Side-chain swaps in a minibinder against a FlgD Ig-like domain-containing protein

The target was a FlgD Ig-like domain-containing protein from unclassified Elusimicrobiota, or possibly one domain of it.

Target sequence: MAALAILCAGTLRAEGNPVQYLPGMAASGGLPREIITDLTNYPNPFDSRKPGMEGQTLISYMLAKDAKVSVEVYGLLGHRVRSWEFTAGANGGRQGSNLITWDGTNDAGRKVSKGGYLAQIVIETPETTVTAVRKIGVIH

Starting binder: DEEDEENLSEEELARRNVALFRAYVTGSNTPLIIDDDFTRKELVELMKFYAKLYEKKLTKEKKEFAKKMIKEAEKLQ

All structures and binding effects described here came from prediction, not measurement.

The first candidate carried L32N, in the binder's strand, where Leu32 lay against target Thr131 and Val133. One would expect it to bind far more weakly than the parent, meaning the best design so far. No reliable pose emerged, plausibly because a polar amide was a poor partner for valine, and the swap was dropped.

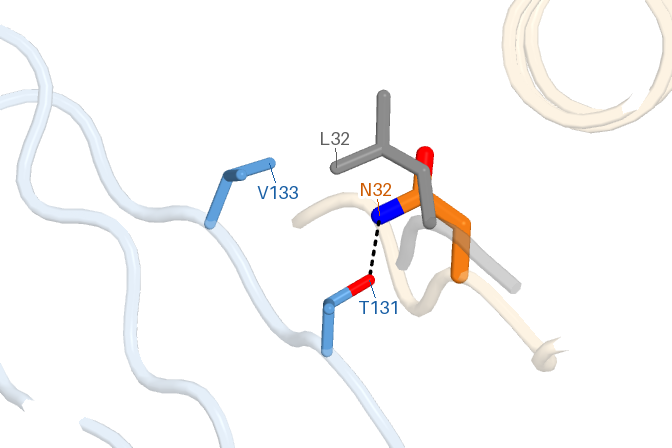
L32N near target Thr131 and Val133, with the old side chain gray, the new one orange and target residues blue. Each close-up shows one of several predicted models, with close polar atoms joined by dashes; the description keeps to bonds found in a majority of the models.

D37V replaced a loop aspartate that formed a salt bridge with target Arg134 and a backbone hydrogen bond to target Lys135. The predicted interface was far worse than the parent's. The binder could not be placed with confidence, and the loss of charge beside two basic residues was a likely cause.

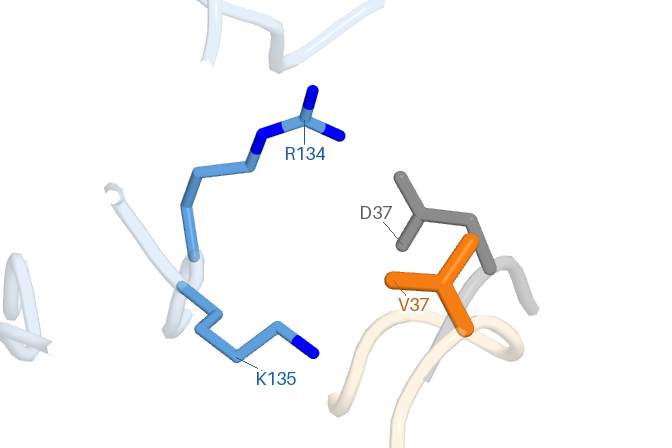
D37V beside target Arg134 and Lys135.

E5K reversed the charge of binder Glu5, which rested on target Ala27. The computed effect on binding was negligible, so the parent stayed. The pose shifted and Lys5 found no lasting partner, suggesting that the original contact had mattered little.

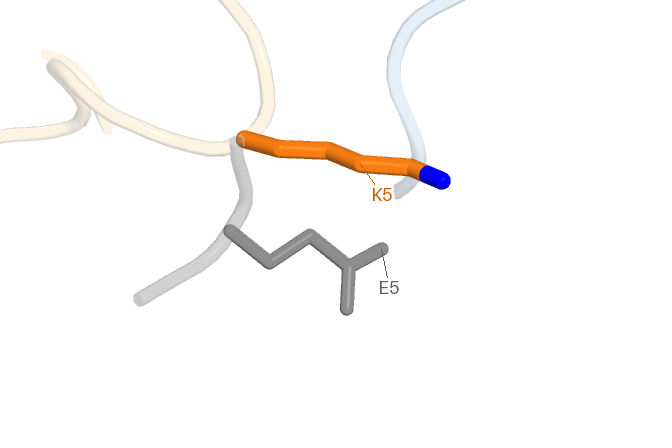
E5K, with no target residue near enough to draw.

The next candidate combined N17G, I33K and E42N. Binder Asn17 grazed target Ile6, while binder Glu42 formed a salt bridge with target Lys135. Binder Ile33 lay against target Arg33, Val130 and Ala132, and its backbone paired with target Thr131 and Val133. This was a far weaker predicted binder than the parent, with no dependable pose. Putting charge against nonpolar residues or losing the salt bridge could have been responsible, but the swaps were not separated.

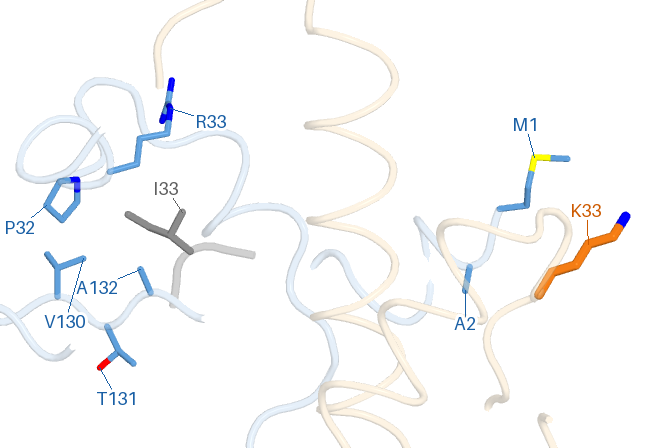
I33K overlaid on the parent's pose, near target Arg33, Val130, Thr131 and Ala132.

M69T altered the binder's third helix, where Met69 had no consistent target contact. The modelled verdict was inconsequential, and the swap was not kept. Thr69 touched target Leu7 in a shifted pose, so a new contact did not guarantee a gain.

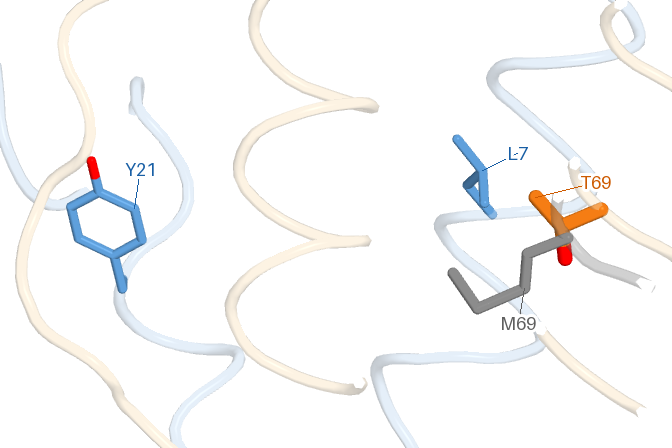
M69T with target Leu7 and Tyr21.

F49M removed a ring in the binder's second helix that sat against target Tyr74, Gly78 and Leu118. Predicted affinity fell relative to the parent. The pose became uncertain, perhaps because flexible methionine, though hydrophobic, could not reproduce the broad, flat face of phenylalanine.

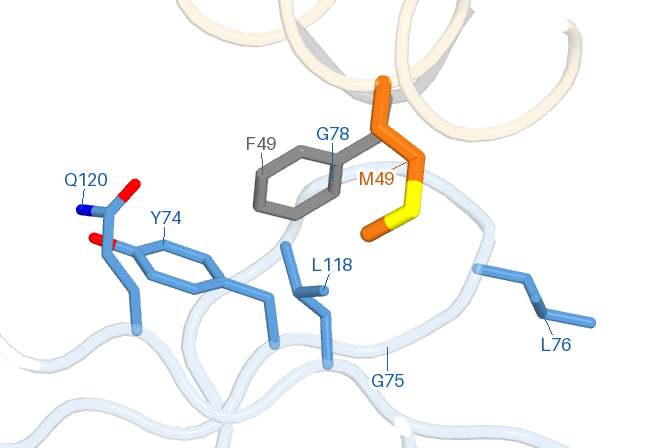
F49M among target Tyr74, Gly78, Leu118 and their neighbours.

L32A shortened the binder leucine that covered target Thr131 and Val133. Weaker binding than the parent's was expected, and no clear pose was found. Alanine probably left that surface poorly covered. Its penalty was smaller than asparagine's, consistent with a site that needed both bulk and nonpolar character.

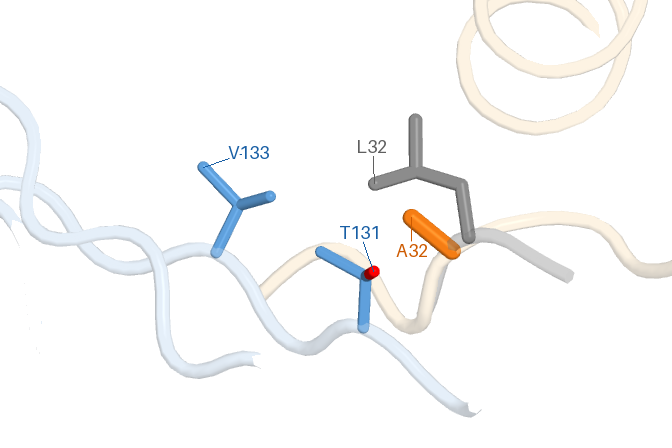
L32A beside target Thr131 and Val133.

R16Y, L53E and E61Q came together. Of the three original binder residues, only Leu53 had a persistent partner, target Tyr74. The modelled interface was much poorer than the parent's and lacked a trustworthy pose. A carboxylate may have suited the tyrosine ring badly, although the other swaps could have contributed.

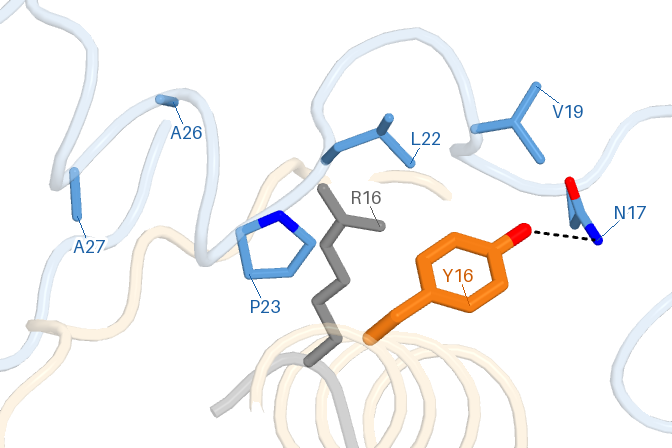
R16Y near target Asn17, Val19, Leu22 and Pro23.

F49H put histidine in place of the binder phenylalanine touching target Tyr74, Gly78 and Leu118. Its computed effect was strongly unfavorable, leaving the binder's placement unresolved. The smaller, polar ring fared worse than methionine had, suggesting that hydrophobicity mattered more here than simply having a ring.

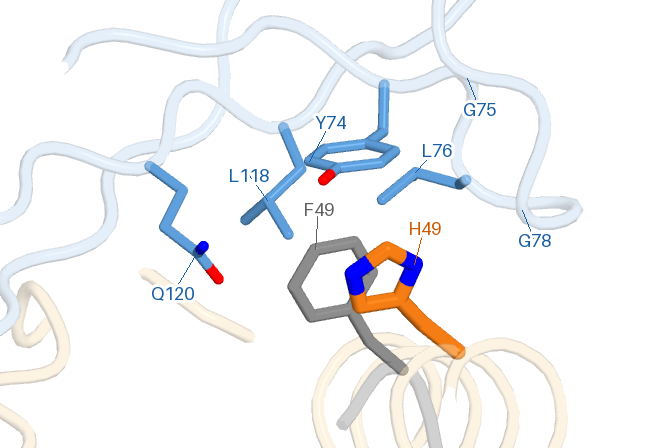
F49H with target Tyr74, Gly78, Leu118 and nearby residues.

L20R introduced a charge in the binder's first helix, where Leu20 leaned on target Leu22. The candidate was a stronger predicted binder and became the parent. The pose shifted, yet Arg20 held no regular target contact, so the contacts did not explain the gain.

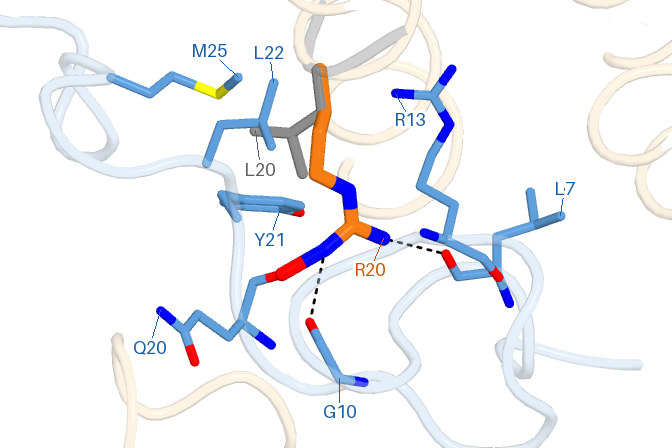
L20R with the old binder overlaid on the new pose, near target Arg13, Tyr21, Leu22 and Met25.

E42K, E72A and L76R were then made together. Binder Glu42 lay against target Lys135 and paired with its charge, whereas binder Glu72 and Leu76 had no stable target partners. The computed verdict was severely detrimental, and no convincing pose remained. Repulsion between the two lysines was a reasonable explanation. Both candidates lacking Glu42 had fared badly, but neither isolated that position.

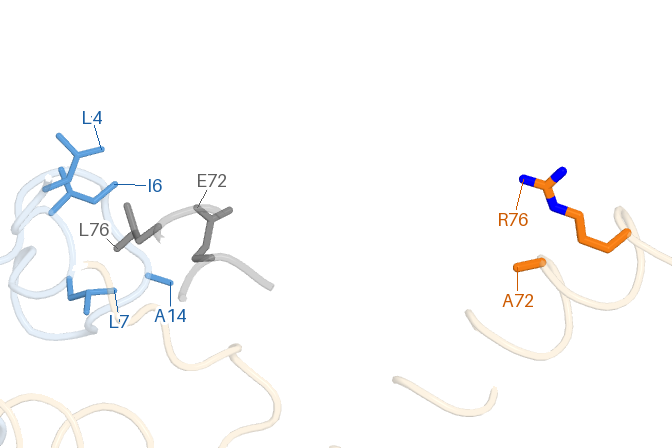
L76R and E72A overlaid on the parent's pose, with target Leu4, Ile6, Leu7 and Ala14.

F38Y added a hydroxyl to binder Phe38, a loop residue nestled against target Leu118, Val133 and Lys135. Predicted affinity dropped below the parent's. In a shifted pose, Tyr38 still touched Lys135 and hydrogen-bonded to its backbone, but lost Leu118 and Val133. The new bond apparently failed to repay the lost hydrophobic packing.

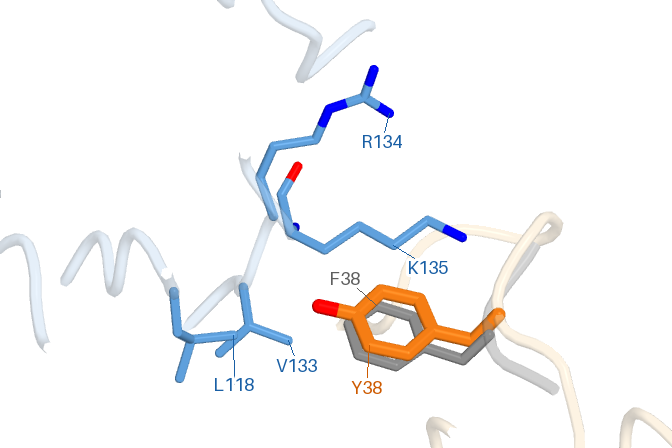
F38Y among target Leu118, Val133, Arg134 and Lys135.

Another candidate joined E3Y, F38L and A73S. Binder Glu3 and Ala73 had no sustained target contacts, while Phe38 touched target Leu118, Val133 and Lys135. One would expect much looser binding than with the parent. There was no reliable pose to inspect. Leucine may have been too small to fill the ring's place, though its effect was not tested alone.

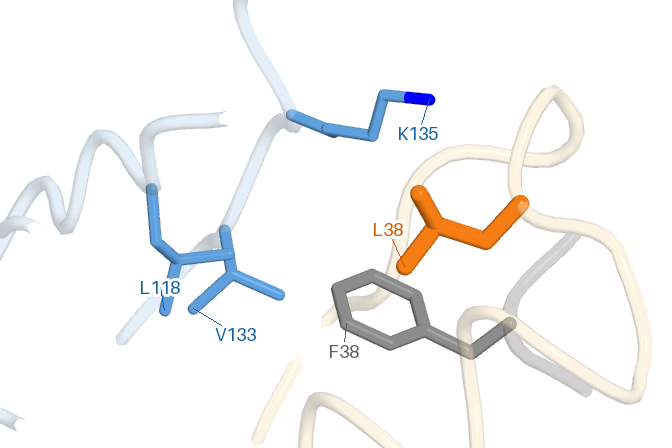
F38L beside target Leu118, Val133 and Lys135.

L53K changed the binder leucine resting on target Tyr74. The predicted interface was worse than the parent's. The pose moved, and Lys53 both touched Tyr74 and hydrogen-bonded to it. Contacts alone did not explain the loss, but partly withdrawing a charge from water may have been costly, which would also fit the earlier candidate containing L53E.

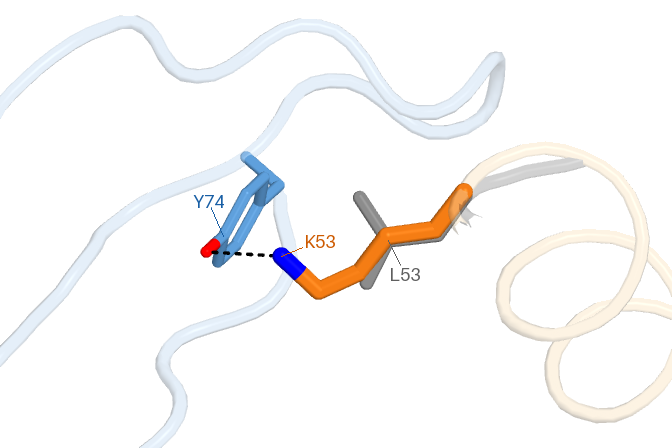
L53K and target Tyr74, with the old binder overlaid on the new pose.

E5M replaced binder Glu5, which had no lasting target contact in this parent. Its computed effect was essentially null, and the parent was retained. Met5 also found no partner despite a shift in pose, suggesting a tolerant position.

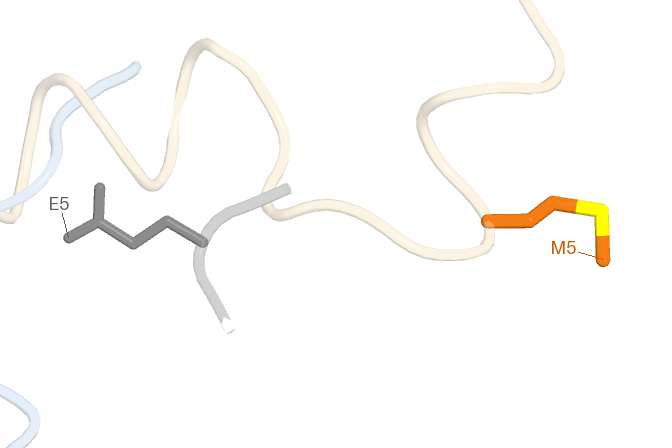
E5M, with no target residue within drawing range.

E5D, R22Y and L76N formed the next candidate. Binder Arg22, in the first helix, lay against target Thr131 and hydrogen-bonded to it, while Glu5 and Leu76 had no firm target contacts. This was a far stronger predicted binder and became the parent. The pose shifted, Tyr22 kept both interactions with Thr131, and Asp5 and Asn76 remained unengaged. A rigid ring may have held those interactions better than flexible arginine, but the gain belonged to the three swaps together.

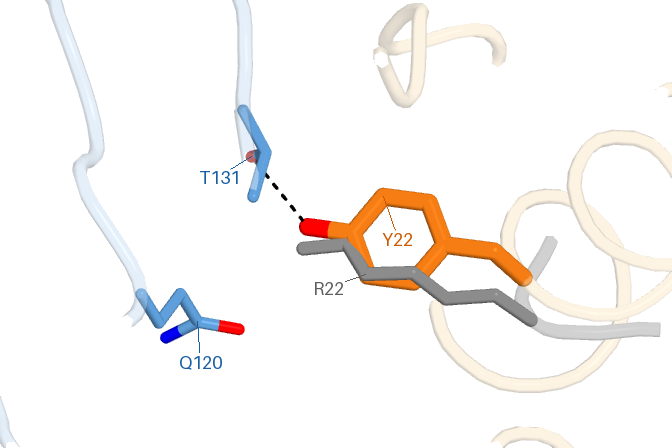
R22Y with target Gln120 and Thr131.

Y22D, I33V and D37F each altered a contact. Binder Tyr22 engaged target Thr131, Ile33 paired with the target strand and covered its Val130 and Ala132, and Asp37 now held only a backbone hydrogen bond to target Lys135. Predicted affinity fell sharply, and no pose was credible. Shorter side chains at 22 and 33 may have lost packing, or phenylalanine may have disturbed the loop, but their shares could not be assigned.

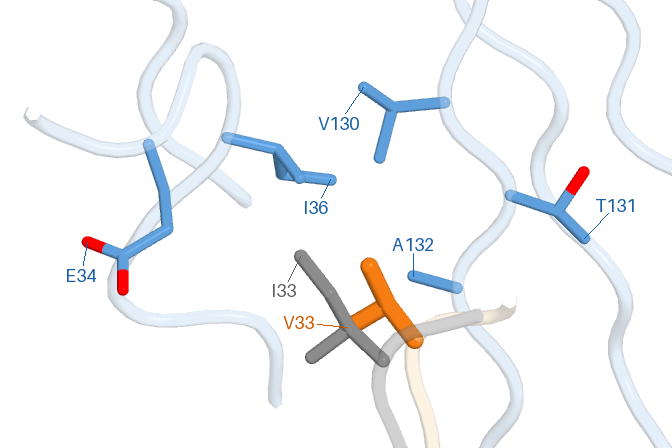
I33V overlaid on the parent's pose, near target Val130, Thr131 and Ala132.

The best design overall carried E5D, L20R, R22Y and L76N. It had a confidently modelled interface and was predicted to bind far better than the starting binder.

Final binder: DEEDDENLSEEELARRNVARFYAYVTGSNTPLIIDDDFTRKELVELMKFYAKLYEKKLTKEKKEFAKKMIKEAEKNQ

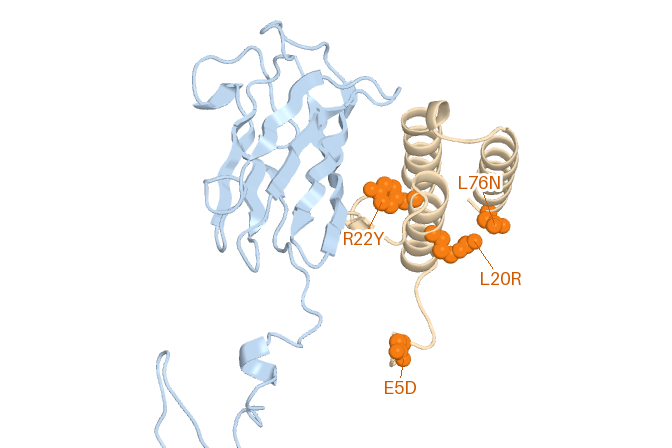
The final complex, with the target pale blue, the binder pale orange and side chains that differ from the start as orange spheres.

The predictions favored a binder whose residues 30 to 35 ran along the target strand from Thr129 to Arg134, pairing backbones and covering it with Leu32, Ile33 and Ile34. They also favored nonpolar rings at binder positions 38 and 49, both against target Leu118, and leucine at 53 against target Tyr74. Acidic side chains appeared worth keeping near target Arg134 and Lys135, with direct evidence for binder Asp37 and only combined swaps supporting Glu42. In the binder's first helix, arginine was preferred to leucine at 20 for unclear reasons, and Tyr22 against target Thr131 was favored as part of a set.

The predictions argued against shrinking the hydrophobic contact residues or making them polar, even when a hydrogen bond was gained, as with Tyr38 and Lys53. Binder positions 5 and 69 tolerated the single swaps tried but offered no predicted benefit from them.